Fitting a minibinder to a bacterial thymidine kinase

A tyrosine stands on one helix of this bacterial thymidine kinase, offering an aromatic ring for packing and a hydroxyl for hydrogen bonding. Beside it lie a second helix, mixing leucines with polar side chains, and strands rich in small or hydrophobic residues.

The target sequence: MNIIYIGKINEGKTTALKKHYENNQVGDGFISVKKMINDRVHSYISIRLSTNDEKVILMHEQFFNKDFSVAGKIGPYIINLLTLQSIEKSIMKMISEHVEPIILDEIGVLELKGYGYDYIFRKIINSKSQFIISVREDLVDEVISKYQLKDVKVIHI

The starting minibinder, 67 residues long: MSKKVEIKLLDKEEFEKAAKELIAKVEAGEKLEPIILSYRDPDTGNIYQYSYDGKKVTYKKNDPDDN

Computed backbone of the complex, before any changes:
């Protein structure tokens, strides 16, 4: 059974994914936690659930420096190439070792455009691995349609 | 002052066109702002980039699955 947690921006989707992992103690995956400076989002930190390893996945452009590897940009946030590749490599290993469910926070606008986690999420789907994702509630119909998701349980936060 | 690097996510056709234009302008000695052109092949997941840092253009291919 695949699960989609839906909610509004900043309404506890990441907490729901983390609680699911903690309560069931199976699978692995990545959640994203925002880092605030003076009531402004500075960056988003990716956390691997099984290890608690942290890496910056998004950084606000005003804090960007030339040594930061770039995979792209969404709004004012620059996507860290090395972090994205590290997440993808880890998920490919989860697939090959049959680690399920694969938990991934978040599928949204960037993935609908074919960027961000789009590539690795399509790999998860094509492998028939069980997944748990978070999706903004106003995007859930588009995400289900784009990825042709079937047999999913949608949980509203 | 905040740093400013233009970052463009492009499809294959846009990427090839933008890369040729960037290289030609740099070779011609035009004054250009720093820019990163990026394309992700949806089939392989490979990320291709041309980066101009104000002095030279660097090309990189980043394969998520390659060892």
């Amino acid at each position: 059974m695949n699960i989609i947690y839906i909610g509004k921006i900043n309404e506890g989707k990441t907490t729901a994914l983390k609680k699911h992992y903690e309560n069931n103690q199976v699978g692995d995956g990545f959640i994203s936690v925002k880092k605030m400076i003076n009531d402004r989002v500075h960056s988003y930190i990716s956390i691997r659930l099984s290890t608690n390893d942290e890496k910056v996945i998004l950084m606000h452009e005003q804090f960007f420096n030339k040594d930061f590897s770039v995979a792209g940009k969404i709004g004012p946030y620059i996507i860290n190439l090395l972090t994205l590749q590290s997440i993808e490599k880890s998920i490919m290993k989860m697939i090959s070792e049959h680690v399920e469910p694969i938990i991934l926070d978040e599928i949204g606008v960037l993935e609908l455009k074919g960027y961000g986690y789009d590539y690795i999420f399509r790999k998860i789907i094509n492998s028939k691995s069980q997944f748990i994702i978070s999706v903004r509630e106003d995007l859930v119909d588009e995400v289900i349609s784009k990825y042709q998701l079937k047999d999913v349980k949608v949980i509203h936060i | 002052m905040s740093k400013k690097v233009e970052i463009k996510l492009l499809d294959k056709e846009e990427f090839e066109k933008a890369a040729k234009e960037l290289i030609a302008k740099v070779e011609a000695g035009e004054k250009l702002e720093p820019i990163i052109l990026s394309y992700r092949d949806p089939d392989t997941g490979n990320i291709y980039q041309y980066s101009y840092d104000g002095k030279k253009v660097t090309y990189k291919k980043n394969d998520p699955d390659d060892n």

Every structure and binding outcome here was computed rather than measured.

In the starting model, that tyrosine, Y119, met binder R40, which also formed a salt bridge with target E88. Binder I7 and L9 lay against the target's strands. A script chose the substitutions, making each mutant from the best design so far, called the parent sequence.

P64S left the binder's predicted hold on the target about as it was. This loop proline had only grazed target Q85, E88 and Y119, and serine did much the same, also brushing K89. Both seemed too short to pack there. The parent sequence kept proline.

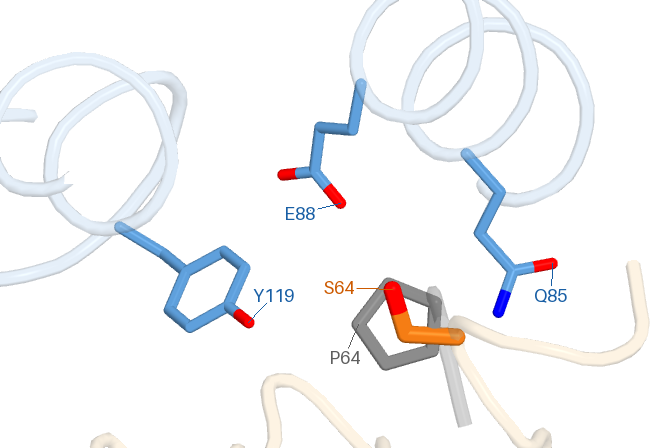
P64S near target Q85, E88 and Y119, with the old side chain gray, the new one orange and target residues blue. Here and below, any dashes link polar atoms that lie close in one sampled model; a bond that most other predictions lack is treated as absent in the text.

The computed effect of I7W/G45W on binding was negative. I7, on the binder's first strand, had nestled against target V70, G72, K73 and I78, while G45, on the third, skimmed Y119. The mutant could not be placed reliably and was dropped. Either tryptophan may have been too bulky.

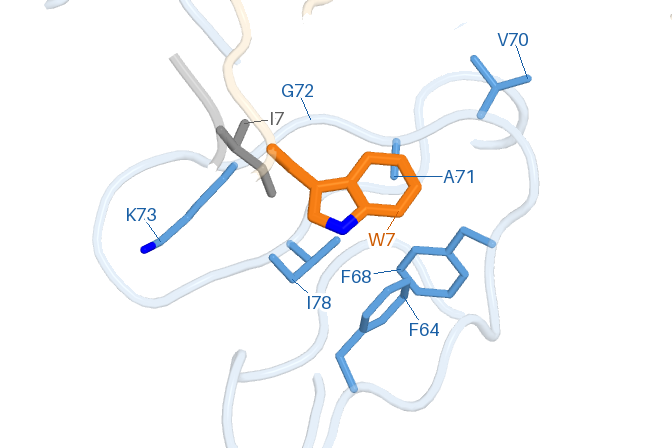
I7W among target F64, V70, G72, K73 and I78.

All told, the I7N/I47F mutant was predicted to bind more weakly. It put a polar amide into a largely nonpolar contact and enlarged third-strand I47, which had rested on target A71. No dependable pose emerged to show which mattered, and neither was kept.

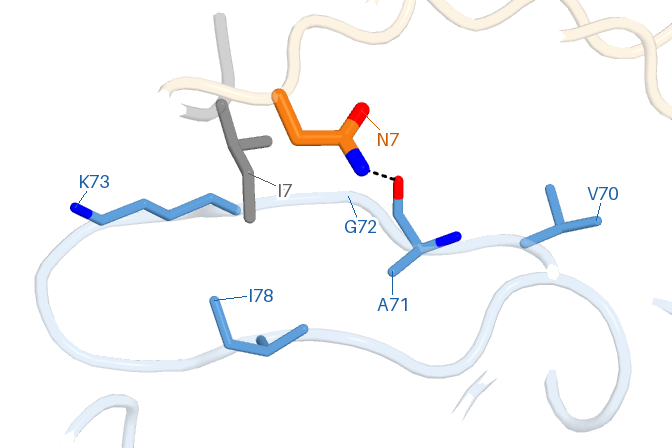
I7N beside target V70, G72, K73 and I78.

Engineered into the parent sequence, L9Y/I47D loosened modelled binding. First-strand L9 had lain against target G72 and Y115. The mutant's placement was uncertain, but a larger ring there, or a charge next to target A71, could plausibly have been costly. The parent sequence stood.

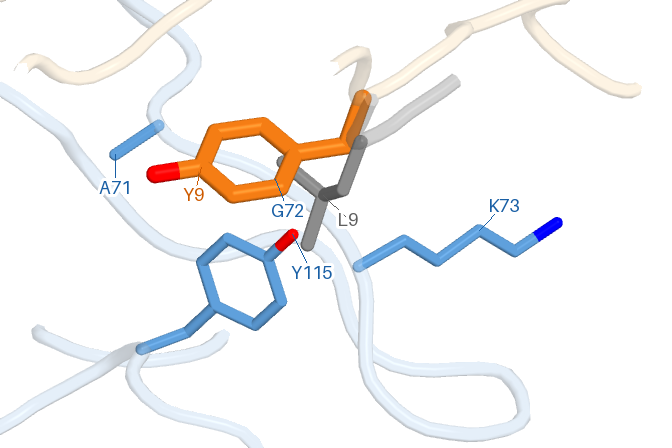
L9Y near target G72, K73 and Y115.

With L10G/R40K/P64A made, the binder was expected to bind worse. The backbone of first-strand L10 had hydrogen-bonded to target Y115, second-strand R40 had engaged E88, G116 and Y119, and P64 had made little contact. Glycine may have made its strand too flexible, but without a trustworthy pose the cause stayed open. All three were discarded.

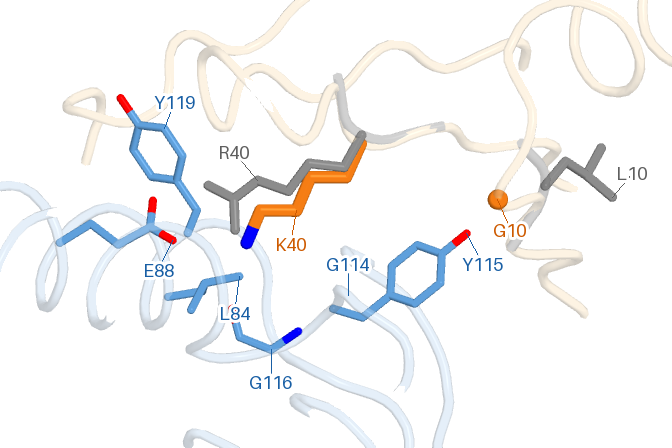
R40K and L10G laid onto the earlier design's pose, near target E88, Y115, G116 and Y119.

The Y50V/P64M change greatly helped predicted binding. Where proline had hardly reached, methionine packed against target Q85, E88, K89 and Y119. Its long, flexible side chain probably suited the tyrosine ring and the carbon stems of those polar residues. Binder position 50, on the third strand, made no lasting contact before or after, though a contribution from valine could not be excluded.

The binder also shifted. Its I7 traded target V70 for F64, its L9 reached I74, and its G45 gained a backbone hydrogen bond to Q85. Binder V5 and L10 let go of target F64 and Y115, respectively. This mutant became the parent sequence.

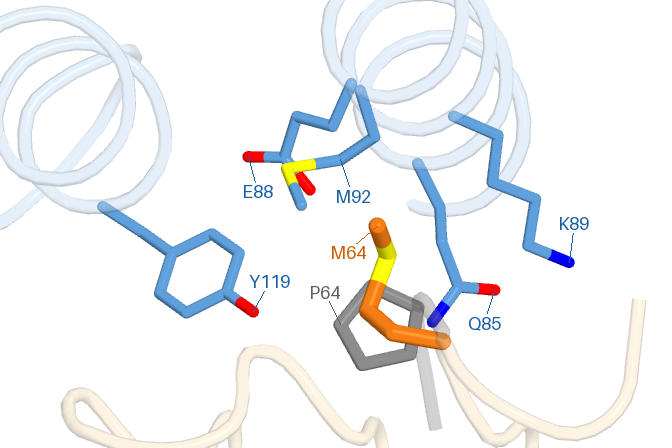
P64M with target Q85, E88, K89, M92 and Y119.

K55E left the modelled hold far looser and was rejected. Neither residue at this loop position touched the target consistently, yet binder Q49 lost its packing on target V70, and binder N62 on L82. The charge reversal may have acted indirectly, as local contacts offered no explanation.

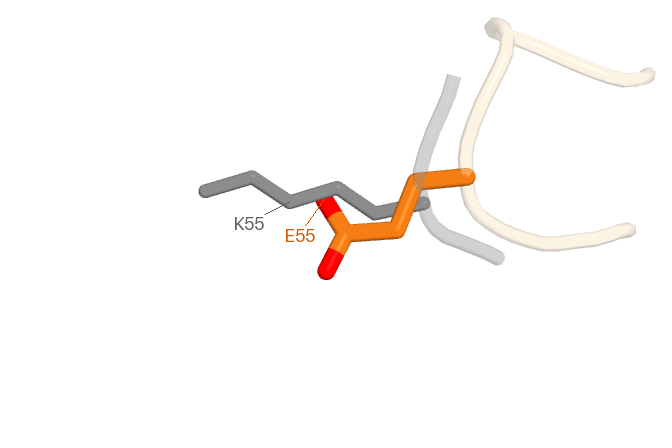
K55E, with no target residue close enough to draw.

The predicted effect of S38T/M64H was strongly negative. Second-strand S38 had hydrogen-bonded to the backbone of target A71. Threonine added a methyl group there, while histidine replaced the pliable methionine with a polar ring. Either might have spoiled the fit, but the pose was unresolved. Neither was retained.

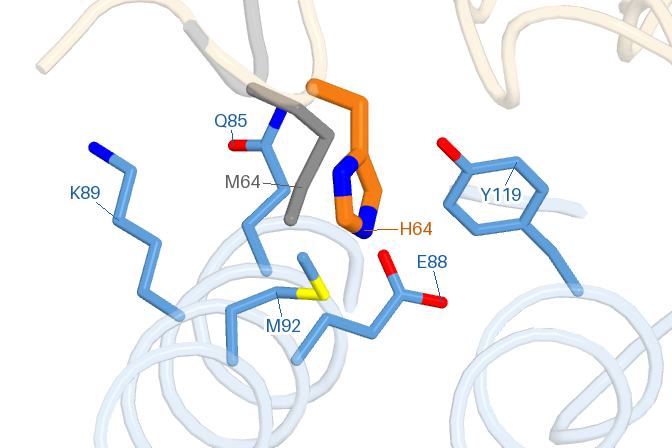
M64H near target Q85, E88, K89 and Y119.

Overall, the I7T/S38F/D63Q mutant was computed to bind much more weakly. Threonine only skimmed the target strands where isoleucine had packed. Phenylalanine met target V70, A71, G72 and L81 but gave up serine's hydrogen bond, and loop position 63 still just brushed target Q85 and K89. The added packing apparently could not repay the losses, and the parent sequence stayed.

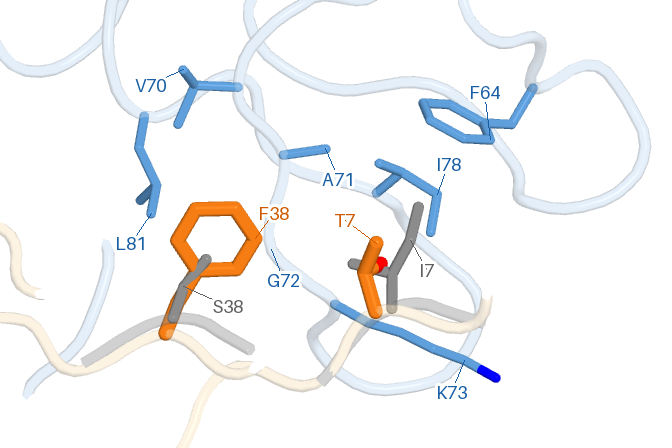
I7T and S38F among target V70, A71, G72, I78 and L81.

Introduced into the parent sequence, K4H/M64E sharply loosened predicted binding and was set aside. K4, in a binder loop, had no stable target contact. Glutamate at position 64 may have been repelled by target E88, although no reliable pose was available to check.

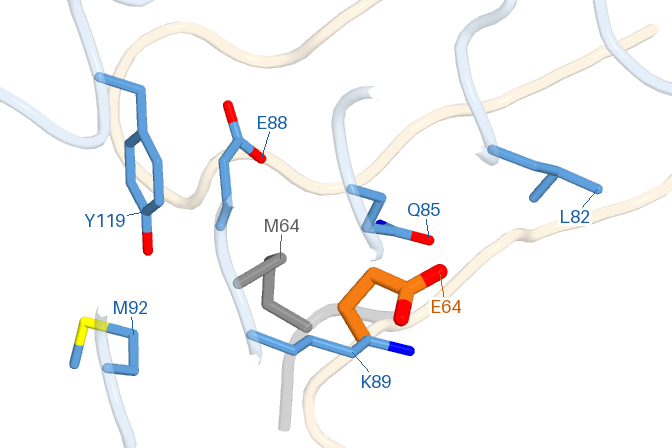
M64E laid onto the earlier design's pose, near target Q85, E88, K89 and Y119.

Given I7L/L9Y, the binder was expected to bind far worse. Leucine at position 7 kept target F64 and I78 but lost A71, G72 and K73. Tyrosine at position 9 added target G72 and L81 to I74 and Y115. Shape seemed to matter more than extra contact, though the substitutions were not separated here. Both were dropped.

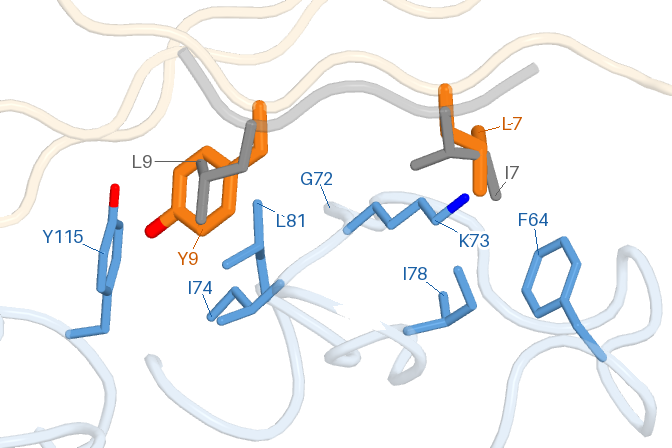
I7L and L9Y among target F64, G72, I74, I78 and Y115.

The S38I/N67D change hurt modelled binding. Isoleucine packed on target V70 and A71 in place of serine's hydrogen bond, and the binder's terminal residue lost its faint touch on K89. The binder shifted, restoring some starting contacts while its I7, L9 and G45 lost their links to target F64, I74 and Q85. The parent sequence was unchanged.

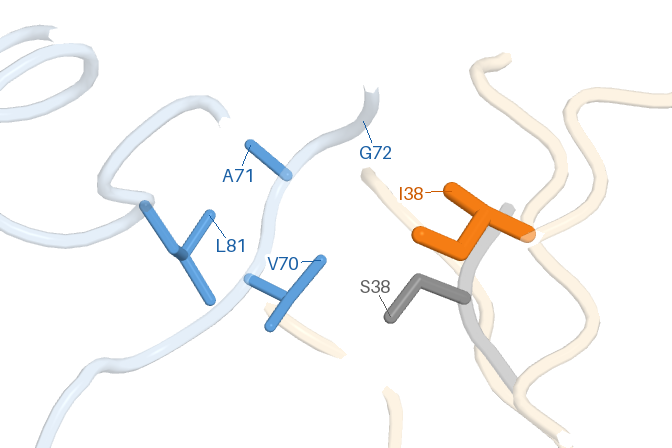
S38I beside target V70, A71, G72 and L81.

S38V/Q49V/M64D left the predicted grip much looser. V38 met target A71 without the hydrogen bond, third-strand V49 scarcely reached V70, where glutamine had packed, and D64 lost steady contact as the binder moved. Aspartate, short and negative, was probably a poor neighbor for target E88. None was carried forward.

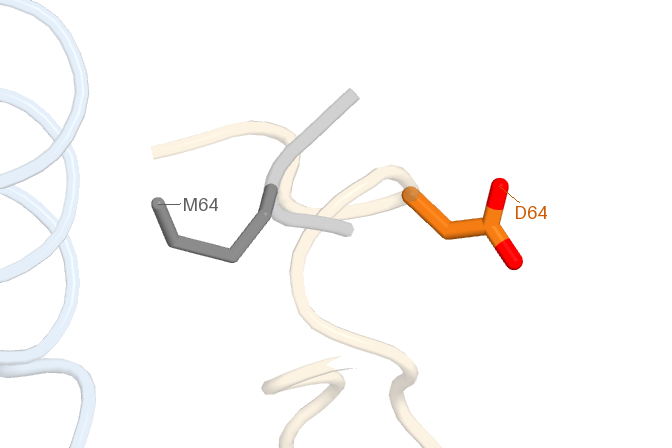
M64D with the old binder laid onto the new pose and no target residue close enough to draw.

The computed effect of R40K/N62D/D63S was positive. Lysine kept the salt bridge to target E88 and added packing on L84. Fourth-strand D62 preserved asparagine's contact with target L82 and backbone hydrogen bond to Q85, while S63 gained a backbone hydrogen bond to target K89. Binder K60 also settled on target V70. The trio shared the credit and entered the parent sequence. R40K had earlier appeared in a losing mutant, so its companions or the changed pose likely mattered.

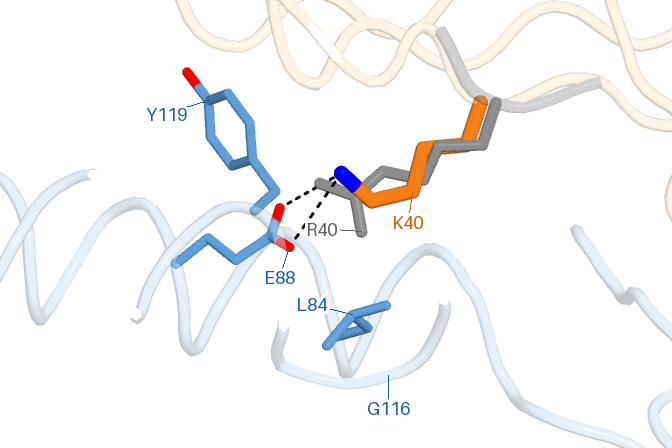
R40K with target L84, E88, G116 and Y119.

On balance, the D62V/M64N mutant was predicted to bind far more weakly. It altered two residues facing the target helix that carries L82, Q85 and K89, and yielded no convincing pose. Asparagine probably could not reproduce methionine's packing, though valine may also have hurt. Neither was kept.

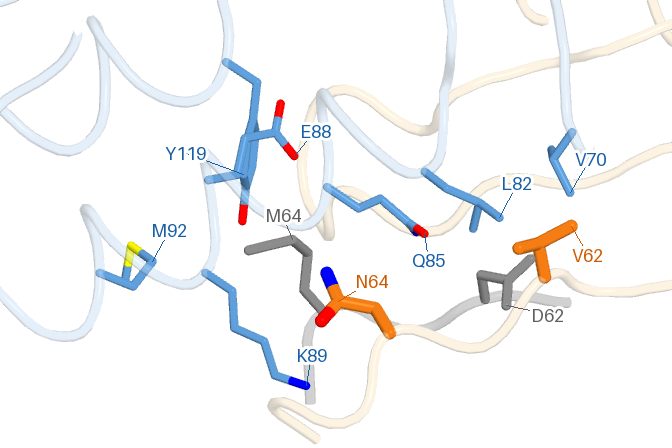
D62V and M64N near target L82, Q85, E88, K89 and Y119.

Built into the parent sequence, L9I greatly loosened modelled binding and was rejected. Isoleucine still met target G72 and Y115 but no longer I74. The two side chains are isomers, so branching closer to the backbone seemingly cost the reach this spot needed.

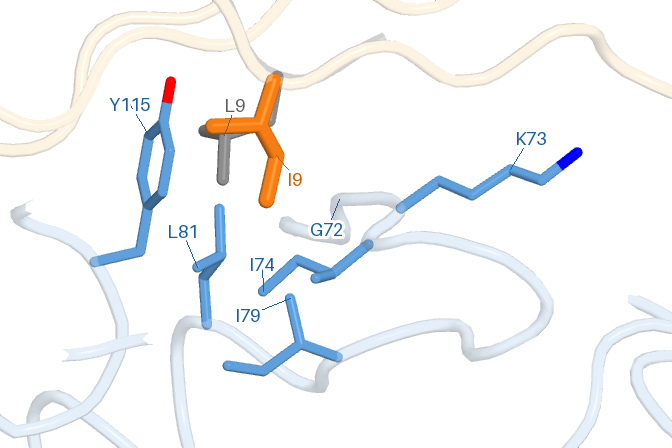
L9I among target G72, I74 and Y115.

With Q49T made, the binder was predicted to bind better. Glutamine had packed on target V70, whereas threonine only grazed S69 and V70, and binder K60 left V70 too. The contacts did not explain the gain. Threonine's preference for strands may have helped, although valine, which shares it, had appeared here in a losing triple mutant. Q49T was kept.

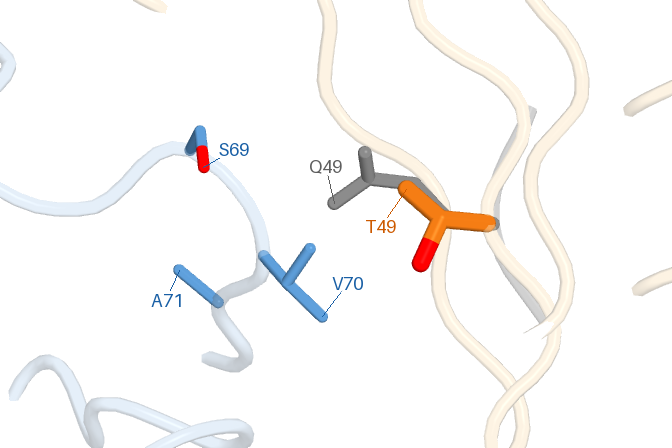
Q49T beside target S69, V70 and A71.

The best design overall carried R40K/Q49T/Y50V/N62D/D63S/P64M. It had a confidently modelled interface and was predicted to bind far better than the start.

Its sequence: MSKKVEIKLLDKEEFEKAAKELIAKVEAGEKLEPIILSYKDPDTGNIYTVSYDGKKVTYKKDSMDDN

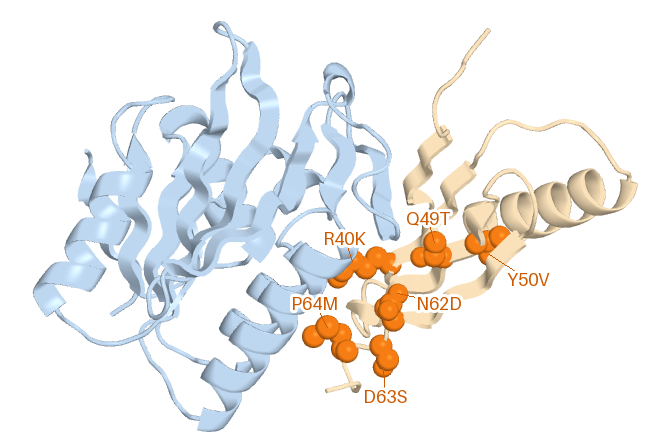
The final complex, with the target pale blue, the binder pale orange and side chains that differ from the start as orange spheres.

Against the target's strands, the predictions favored precisely shaped hydrophobic side chains: isoleucine at binder position 7, covering target F64, A71, G72, K73 and I78, and leucine at 9, reaching G72, I74 and Y115. They also favored a small serine at 38, bonded to the backbone of target A71, and threonine over glutamine at 49.

Against the helices, they favored a long nonpolar methionine at binder position 64, a positive charge at 40 for target E88, and isoleucine at 47 on target L81 and Q85. Backbone hydrogen bonds from binder P42, T44, G45, D62, S63 and D66 tied down target R122, Y119, Q85 and K89.

The predictions argued against reshaping binder positions 7, 9 or 47, enlarging 38, or replacing M64 with a polar or acidic residue, though most of that evidence came from combined substitutions. The clearest single warnings were L9I, a small change of shape within the interface, and K55E, a charge reversal outside it.